Walking through a nanobody redesign against a DUF3783 domain-containing protein

The target is a DUF3783 domain-containing protein from Eubacteriales; the sequence shown may be one domain of it. The binder is a nanobody, numbered here sequentially along its chain rather than by an antibody scheme.

Target sequence: MREMVLYYNTVQNPNVAKLKGVLVRMGVRIKNITPEQVTQTVGYLAGIEGYPESEIPEVLPVIEEEMLVMRGFTSRRMDELLMNLRKAGVPKIALKAVVTESNCGWSFYHLYEEIREEHKKMSL

Starting binder sequence: EVQLQASGGGFVQPGGSLRLSCAASGSTFSDYYMGWFRQAPGKEREFVSAIGDTDGGRSYYADSVKGRFTISRDNSKNTVYLQMNSLRAEDTATYYCAPGLNLSTGLGPLYWGQGTQVTVSS

A model of the two together, with the target as the first chain:
């Protein structure tokens, strides 16, 4: 399975270039998720067979926070990514997740809701 | 790669207390939420508690242990703890620590440490 990051961010800043530079150096594929794609399934966005494109609803929910979702990483490679981001001066991204069998059928927005709720519970 | 070593289990009577520790290796400990999970014989592994990535981070508990168990962490020692008070027979299980990006949702931990056995019996 090829390593891939689903990256969502609507605000341009110099940290985005640093983050993408780390991903490129590590040989990780980058899928930029757009606001129009947030109702697509995680499996579809990650390019997983069996997850067809969904119809886009008339009203799209909005994600206003940066998200980094990892597919195909071993624990070692995930640790390497997080360390390299820190070394490159990329601020910690609060909303992170991995693609799993259980969340492939979730919309990207549903994934956002789940990880945002846990982050709120765990943060000071 | 983070390596996890859980310890502090043992045999205890109902109403007793135990303190579990889980030491991690590596430099990324502070990047992860840490959680405790348990598995009783014949049952699926279940969530017990989780703590945010800072020493003063918020903690979250399964309803079955709330008020009796306390999770804490010391990032300078790469260690997470579980203080278990007022133990009951139904707390008997192998206890595991695990790092995660999301622990209390259906996403689950990234990987498991080795477990420590807790046995509560009169």
């Amino acid at each position: 399975m090829r390593e891939m990051v689903l990256y969502y961010n609507t605000v341009q800043n110099p940290n985005v270039a640093k983050l993408k530079g780390v991903l490129v150096r590590m040989g990780v594929r980058i899928k930029n998720i757009t606001p129009e794609q947030v109702t697509q399934t995680v499996g579809y966005l990650a390019g997983i067979e069996g997850y067809p494109e969904s119809e886009i609803p008339e009203v799209l929910p909005v994600i206003e926070e940066e998200m980094l979702v990892m597919r195909g990483f071993t624990s070692r490679r995930m640790d390497e990514l997080l360390m390299n981001l820190r070394k490159a001066g990329v601020p910690k991204i609060a909303l992170k997740a991995v693609v799993t069998e259980s969340n492939c059928g979730w919309s990207f927005y549903h994934l956002y809701e789940e990880i945002r709720e846990e982050h709120k519970k765990m943060s000071l | 790669e983070v390596q996890l070593q859980a310890s502090g289990g043992g045999f205890v009577q109902p109403g007793g207390s135990l303190r579990l520790s889980c030491a991690a290796s590596g430099s990324t400990f502070s990047d992860y939420y840490m959680g405790w999970f348990r598995q009783a014989p014949g049952k699926e592994r279940e969530f017990v508690s989780a703590i945010g990535d800072t020493d003063g981070g918020r903690s979250y508990y399964a309803d079955s242990v709330k008020g009796r168990f306390t999770i804490s962490r010391d990032n300078s020692k790469n260690t997470v703890y579980l203080q278990m008070n007022s133990l009951r027979a139904e707390d008997t299980a192998t206890y595991y620590c695990a790092p995660g990006l999301n622990l209390s949702t259906g996403l689950g931990p990234l990987y498991w440490g080795q477990g420590t056995q807790v046995t509560v019996s009169s």

The structures and the changes in binding described below are all computed predictions; none of them has been measured.

Trial 1 is Gly52→Glu + Leu107→Arg, one swap in CDR2 and one in CDR3. The prediction lists the pair's effect on binding as strongly unfavorable, so the baseline stays as it was. In the baseline, Gly52 makes only marginal contact with the target's Met122, while Leu107 packs against the target's Asn103, Trp106 and Leu111. Neither new side chain is placed reliably by the model, so their contacts are unknown. A charged arginine is probably a poor replacement for leucine beside Trp106 and Leu111, but the trial doesn't separate the two swaps.

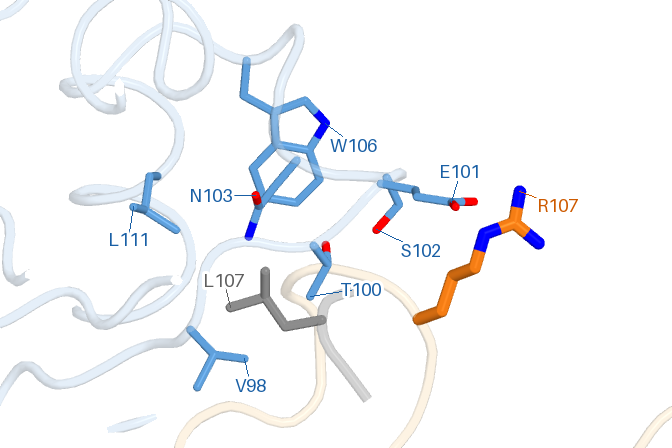
Close-up of Leu107→Arg laid onto the earlier design's pose, with the old side chain in gray, the new one in orange and target residues Val98, Thr100, Glu101, Ser102, Asn103, Trp106 and Leu111 in blue. Throughout, dashed lines are the polar contacts of just the one model drawn; the description keeps to bonds found in a majority of the models.

Trial 2 is Tyr32→Phe + Ile51→Phe, in CDR1 and CDR2. Against the baseline, the pair likely loses on binding by a large margin, and neither swap is kept. Tyr32 hydrogen-bonds to the target's Asp79 and packs on Leu82; Ile51 only grazes Met122. The new side chains have no dependable modelled position. Phenylalanine keeps the ring of tyrosine but lacks its hydroxyl, so losing the bond to Asp79 may be part of the cost.

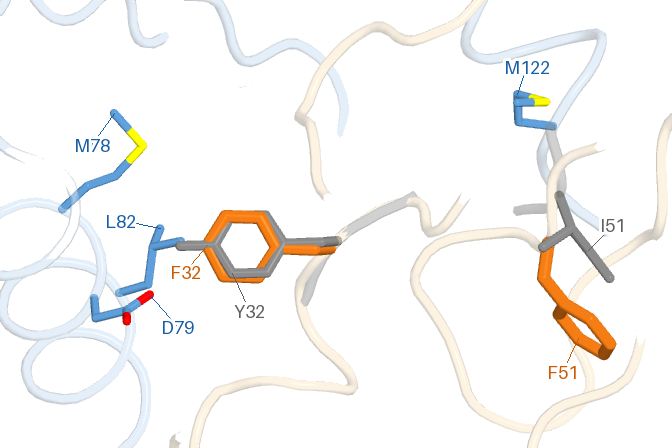
Close-up of Tyr32→Phe and Ile51→Phe, with target residues Met78, Asp79, Leu82 and Met122.

Trial 3 is Thr28→His + Ser30→Glu + Leu103→Lys, two swaps in CDR1 and one in CDR3. With all three in place, predicted binding falls, and the baseline is unchanged. Thr28 starts with a hydrogen bond to the target's Asp79 and packing on Asp79 and Met83; His28 packs there and on Leu82 but loses the bond. Ser30 trades a backbone hydrogen bond to Lys92 for a Glu30 salt bridge with Arg86. Lys103 keeps the backbone hydrogen bond that Leu103 makes to Glu118, and also packs on that residue. Elsewhere, binder Asp31 gains a salt bridge with Lys96, while Val2 loses its backbone hydrogen bond to Asp79. The weaker polar contact with Asp79 may matter, but the new salt bridges evidently don't make up the difference in the prediction.

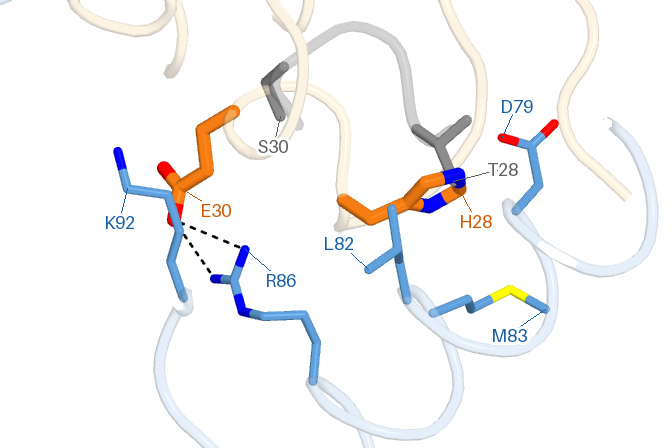
Close-up of Thr28→His and Ser30→Glu, with target residues Asp79, Leu82, Met83, Arg86 and Lys92.

Trial 4 is Arg58→Gly + Leu103→Pro, in CDR2 and CDR3. Scoring the pair suggests much poorer binding to the target, and neither swap is carried forward. Arg58 has a broad role: its side chain hydrogen-bonds to the backbone of the target's Lys120 and Ser123 and packs along Lys121 to Leu124, while its backbone bonds to that of Met122. Leu103 contributes a backbone hydrogen bond to Glu118. The model offers no trustworthy placement for either replacement. Glycine has no side chain with which to replace arginine's reach, a likely part of the loss, though proline's share is unknown.

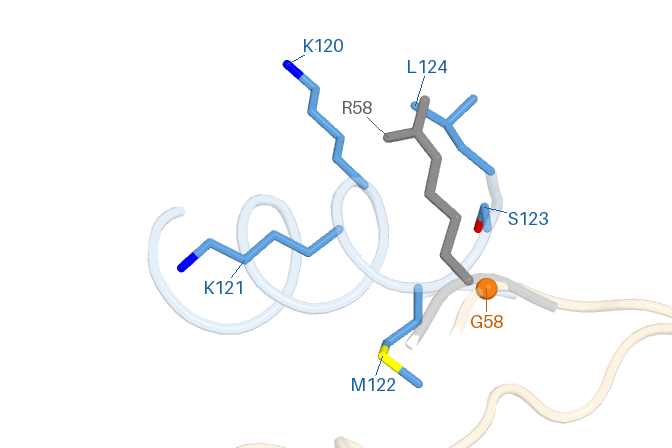
Close-up of Arg58→Gly, with target residues Lys120, Lys121, Met122, Ser123 and Leu124.

Trial 5 is Leu103→Phe, a single swap in CDR3. The prediction lists its effect on binding as favorable, and Phe103 joins the baseline. The backbone hydrogen bond from position 103 to the target's Glu118 is there before and after. The one recorded gain lies elsewhere, where binder Tyr32 now also packs on Asp79. These contacts don't really explain the improvement; the larger aromatic side chain may simply suit this spot better.

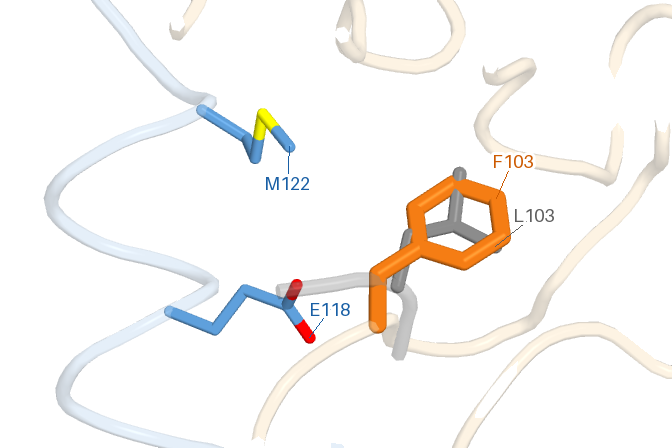
Close-up of Leu103→Phe, with target residues Glu118 and Met122.

Trial 6 is Thr28→Tyr + Gly106→His, in CDR1 and CDR3. Against the baseline, the pair likely loses on binding, and heavily, so Thr28 and Gly106 stay. Tyr28 packs on the target's Asp79, Met83 and Arg86, but the hydrogen bond from Thr28 to Asp79 is gone. At position 106, glycine's backbone hydrogen bond to Thr100 gives way to histidine packing on Ser102 and Trp106. Binder Ser27 also loses its backbone hydrogen bond to Arg86, and Tyr32 its packing on Asp79. The added bulk may disturb these neighbors, and the two swaps can't be told apart.

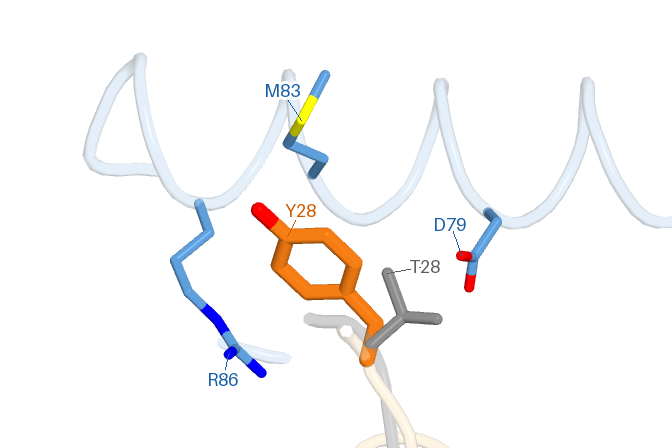
Close-up of Thr28→Tyr, with target residues Asp79, Met83 and Arg86.

Trial 7 is Asp31→Gly, a single swap in CDR1. With it in place, predicted binding falls sharply, and the baseline keeps Asp31. That aspartate packs on the target's Leu82 and forms a salt bridge with Arg86. Gly31 isn't confidently positioned, but it has no side chain and so can't supply the negative charge that pairs with Arg86. Because nothing else changes, the predicted loss belongs to this position.

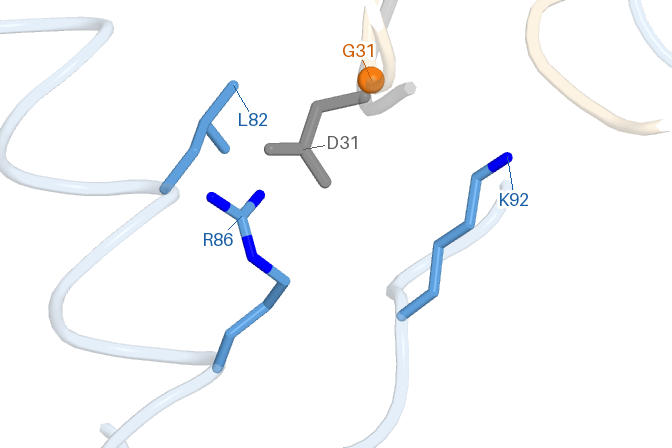
Close-up of Asp31→Gly, with target residues Leu82, Arg86 and Lys92.

Trial 8 is Arg58→Ser + Leu101→Asn + Gly106→His, one swap in CDR2 and two in CDR3. Scoring the trio suggests much poorer binding to the target, and all three are dropped. Ser58 still touches the target's Met122 and Leu124 and bonds to the backbone of Leu124, but it gives up packing on Lys121 and the backbone pairing with Met122. Leu101 packs on Lys96 and Ala97; Asn101 instead hydrogen-bonds to the backbone of Ala94. His106 replaces glycine's backbone bond to Thr100 with one to Ser102, and packs on Trp106. Binder Tyr32 loses its contacts with Asp79 as well. Serine's shorter reach is one plausible factor among several.

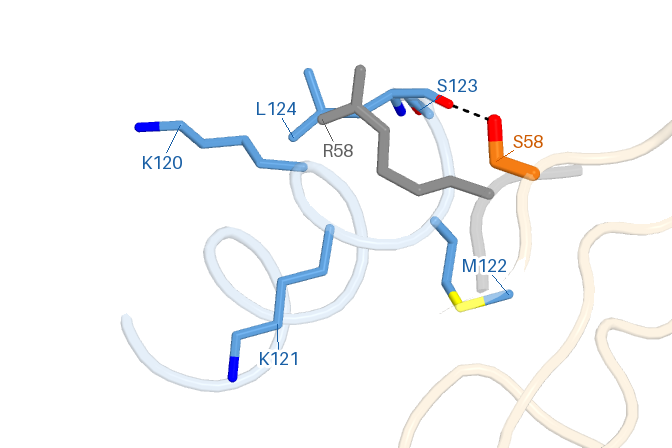
Close-up of Arg58→Ser, with target residues Lys120, Lys121, Met122, Ser123 and Leu124.

Trial 9 is Asn102→Ile + Leu107→Ile, both in CDR3. The prediction lists their effect on binding as unfavorable, and the baseline stands. Asn102 hydrogen-bonds to the backbone of the target's Lys96 and packs on Ile115. Ile102 packs on Glu114, Ile115 and Glu118, but its hydrocarbon side chain can't hydrogen-bond, which may explain some of the loss. Leu107 packs on Asn103 and Leu111, whereas Ile107 packs on Trp106. The separate contributions remain unknown.

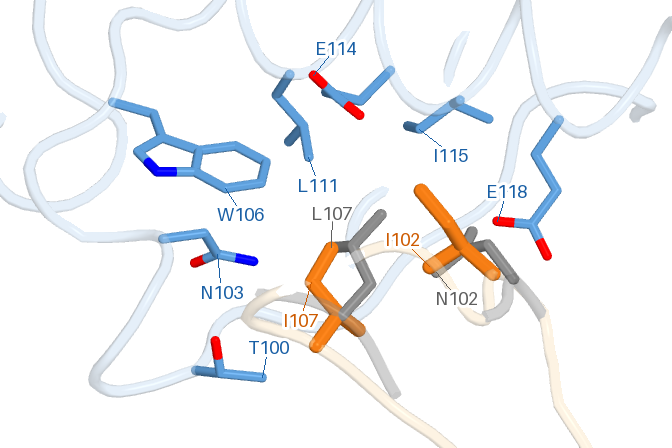
Close-up of Asn102→Ile and Leu107→Ile, with target residues Thr100, Asn103, Trp106, Leu111, Glu114, Ile115 and Glu118.

Trial 10 is Asp53→Ala + Gly106→Asp, in CDR2 and CDR3. Against the baseline, the pair likely loses on binding, and neither swap is kept. Asp53 forms a salt bridge with the target's Lys92, and the uncharged Ala53 leaves only a faint contact there. Gly106 gives up its backbone hydrogen bond to Thr100, and Asp106 packs on Ser102 instead. Binder Asn102 picks up packing on Glu118. Losing the charge pair with Lys92 is a reasonable suspect, but position 106 changes too.

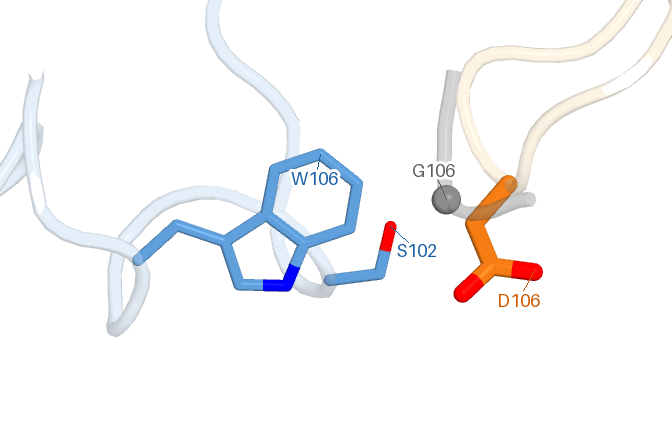
Close-up of Gly106→Asp, with target residues Ser102 and Trp106.

Trial 11 is Leu101→Ala + Phe103→Trp, both in CDR3. With the pair in place, predicted binding falls by a wide margin, and the baseline keeps Leu101 and Phe103. Leu101 packs on the target's Lys96 and Ala97, and Phe103 makes its backbone hydrogen bond to Glu118. Where the new side chains settle is too uncertain to interpret. Alanine is smaller than leucine and probably fills less of this surface, but the tryptophan could equally be responsible.

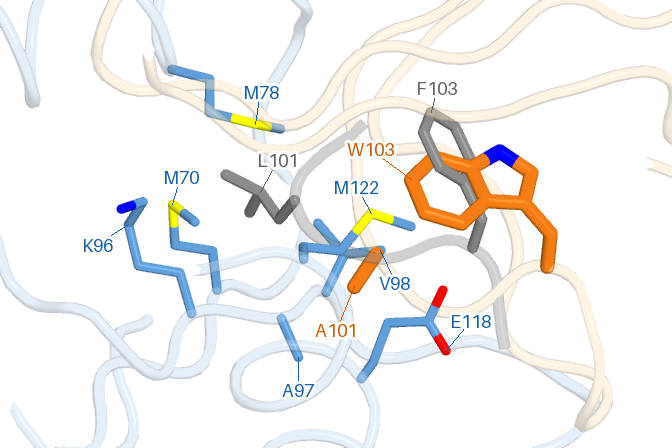
Close-up of Leu101→Ala and Phe103→Trp, with target residues Met70, Met78, Lys96, Ala97, Val98, Glu118 and Met122.

Trial 12 is Asn102→Glu, a single swap in CDR3. Scoring it suggests much poorer binding to the target, so Asn102 remains. The asparagine's hydrogen bond to the backbone of the target's Lys96 disappears. Glu102 packs on Ile115 and Glu118, which places two negative charges close together, and their repulsion is a likely reason for the loss. Some contacts appear elsewhere, such as binder Ala50 on Met122 and Thr105 on Trp106, without rescuing the prediction.

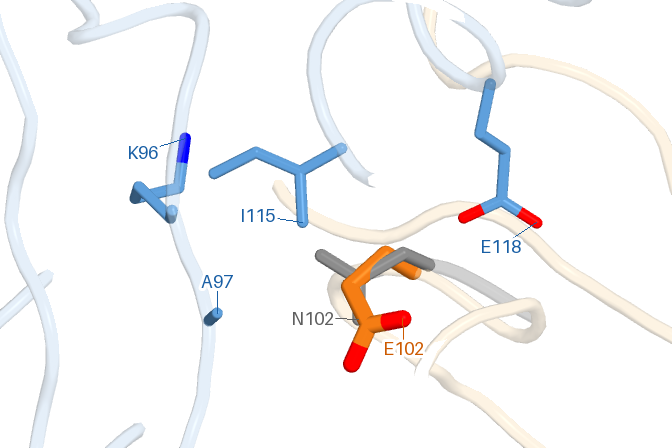
Close-up of Asn102→Glu, with target residues Lys96, Ala97, Ile115 and Glu118.

Trial 13 is Gly100→Leu + Ser104→Trp, both in CDR3. The prediction lists the pair's effect on binding as favorable, and both swaps enter the baseline. Position 100 has no steady contact with the target before or after. Position 104 keeps its backbone hydrogen bond to the target's Glu118, and Trp104 adds packing on Glu118, Lys121 and Met122. Nearby, binder Phe103 now packs on Met122, Asp53 hydrogen-bonds to Ser123, and Tyr60 bonds to the backbone of Lys121. Tryptophan's large aromatic surface may help here, but Leu100 could contribute indirectly.

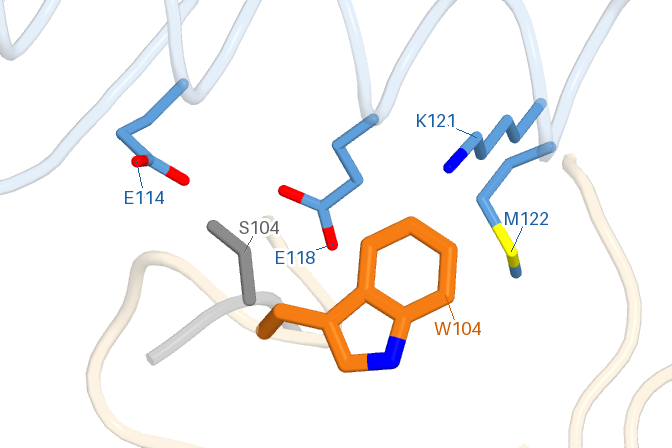
Close-up of Ser104→Trp, with target residues Glu114, Glu118, Lys121 and Met122.

Trial 14 is Thr105→Asp, a single swap in CDR3. Against the baseline, it likely loses on binding by a large margin, and Thr105 stays. The threonine packs on the target's Glu114, Ile115 and Glu118 and hydrogen-bonds to Glu118. Asp105 abandons that set for marginal contact with Val98, Thr100, Ser102 and Asn103. The likely reason is charge: an aspartate would be repelled by the two glutamates. Binder Phe103 also loses its packing on Met122.

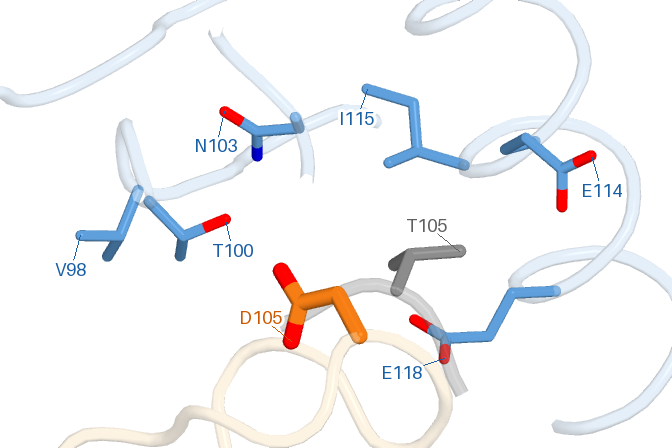
Close-up of Thr105→Asp, with target residues Val98, Thr100, Asn103, Glu114, Ile115 and Glu118.

Trial 15 is Asp31→Ser + Asp53→Glu, in CDR1 and CDR2. With both in place, predicted binding falls steeply, and both aspartates are retained. Ser31 loses the salt bridge with the target's Arg86 and barely reaches Leu82 and Lys96. Glu53 keeps the negative charge but, in the model, loses both the salt bridge with Lys92 and the hydrogen bond to Ser123. Serine's lack of charge probably hurts at position 31; how much the longer glutamate adds can't be separated.

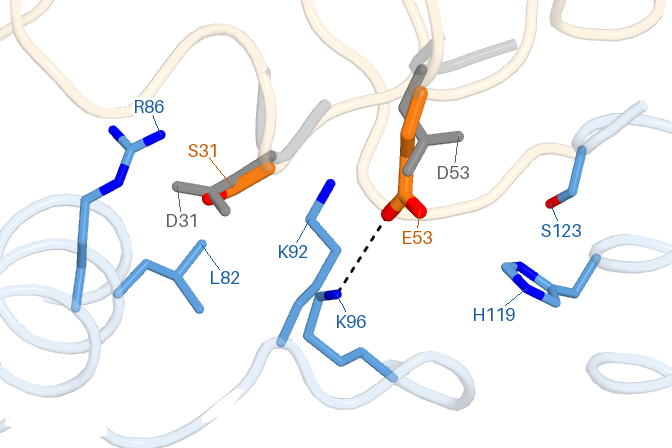
Close-up of Asp31→Ser and Asp53→Glu, with target residues Leu82, Arg86, Lys92, Lys96, His119 and Ser123.

Trial 16 is Ser27→Asn + Leu101→Ile + Tyr111→Gly, one swap in CDR1 and two in CDR3. Scoring the trio suggests better binding to the target, and all three enter the baseline. Asn27 keeps the backbone hydrogen bond to the target's Arg86. Leu101 packs on Met78, Lys96 and Ala97; Ile101 packs on Lys96 and Val98. Tyr111 gives up its packing on Ser75 and hydrogen bond to Asp79, leaving Gly111 with little contact. Elsewhere, binder Glu1 packs on Arg76 and Asn102 on Ala97, while Arg58 loses its backbone pairing with Met122. The contacts don't explain the gain, and no single swap can claim it here.

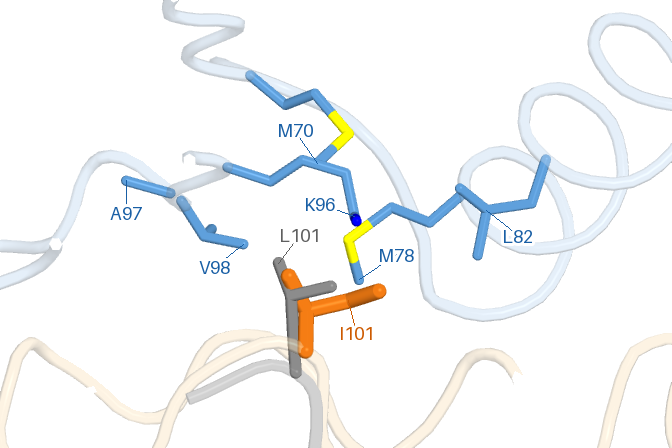
Close-up of Leu101→Ile, with target residues Met70, Met78, Leu82, Lys96, Ala97 and Val98.

Trial 17 is Ile101→Leu + Trp104→Ser + Gly111→Tyr, all in CDR3, each returning a position to its starting residue. The prediction lists their effect on binding as strongly unfavorable, and the baseline is unchanged. Leu101 packs on the target's Lys96 and Ala97 instead of Lys96 and Val98. Ser104 keeps contact with Glu118 but loses Trp104's packing on Glu117 and Lys121. Tyr111 regains Ser75 and Asp79, while binder Val2 loses its contacts with Asp79. The smaller surface of serine is one plausible cause, not an isolated one.

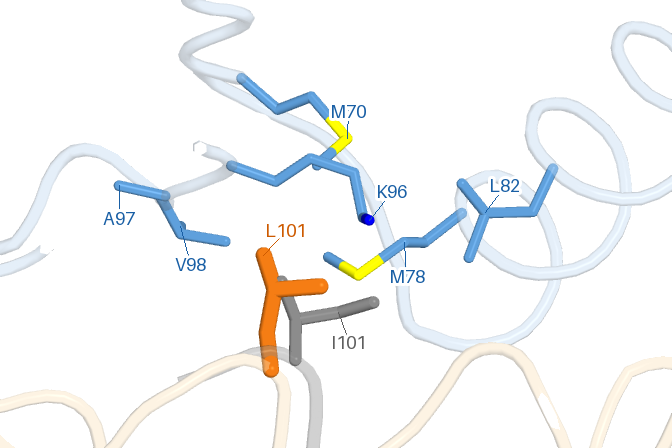
Close-up of Ile101→Leu, with target residues Met70, Met78, Leu82, Lys96, Ala97 and Val98.

Trial 18 is Gly111→Tyr, a single swap in CDR3. Against the baseline, it likely loses on binding, and Gly111 stays. Tyr111 again packs on the target's Ser75 and hydrogen-bonds to Asp79, and binder Arg58 recovers its backbone pairing with Met122. Against that, Glu1 loses its packing on Arg76, and Thr28 and Tyr32 lose theirs on Asp79. The tyrosine may crowd out these neighbors, though the contacts alone don't settle it. This trial does isolate position 111: in the current design, glycine is predicted to be better than tyrosine despite touching less.

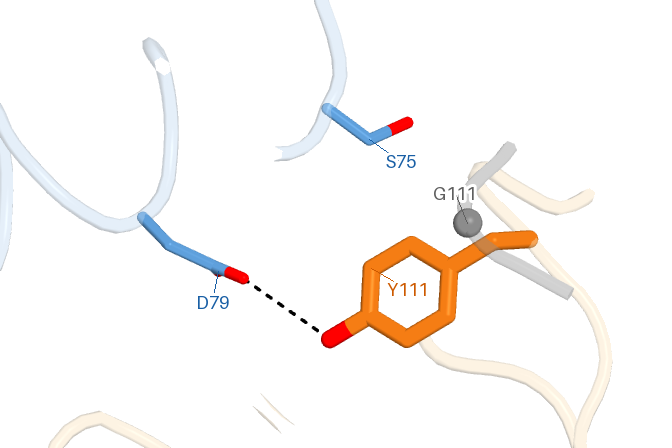
Close-up of Gly111→Tyr, with target residues Ser75 and Asp79.

The overall best is therefore the design from trial 16, predicted to bind far better than the start. It carries Ser27→Asn, Gly100→Leu, Leu101→Ile, Leu103→Phe, Ser104→Trp and Tyr111→Gly.

Best binder sequence: EVQLQASGGGFVQPGGSLRLSCAASGNTFSDYYMGWFRQAPGKEREFVSAIGDTDGGRSYYADSVKGRFTISRDNSKNTVYLQMNSLRAEDTATYYCAPLINFWTGLGPLGWGQGTQVTVSS

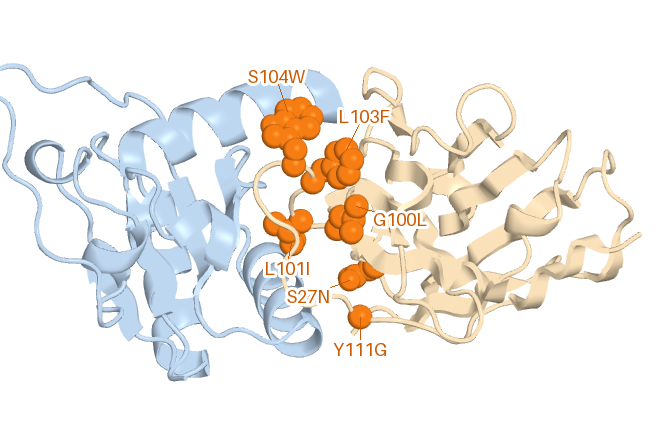
The whole complex, with the target in pale blue, the binder in pale orange and the side chains that differ from the start shown as orange spheres.

What does this target want from a binder? In CDR1, the predictions favor a negative charge at position 31 to pair with the target's Arg86; glycine alone there costs a great deal. Thr28 and Tyr32 both hydrogen-bond to Asp79, and every replacement tried at either position loses, though always alongside other swaps. In CDR2, Asp53 suits Lys92 and Arg58 suits the stretch from Lys120 to Leu124. The evidence for keeping both is consistent but also comes only from combined swaps.

CDR3 asks for different things at neighboring positions. Position 101 seems to want a mid-sized hydrophobic side chain against Lys96, Ala97 and Val98, with isoleucine's edge over leucine unproven. Position 102 favors asparagine, which can hydrogen-bond to the target's backbone. Phenylalanine beats leucine at 103 on its own, and tryptophan at 104 looks favorable near Glu117, Glu118 and Lys121, although it was never tested alone. Thr105 fits beside Glu114 and Glu118. Glycine is the safer choice at 106, where histidine and aspartate appear only in losing combinations, and at 111, where tyrosine alone is worse.

The clearest thing to avoid is added negative charge at 102 or 105, close to the target's glutamates. It is also unwise to judge a swap by its new contacts alone: Tyr111 gains a hydrogen bond and is still predicted to bind less well.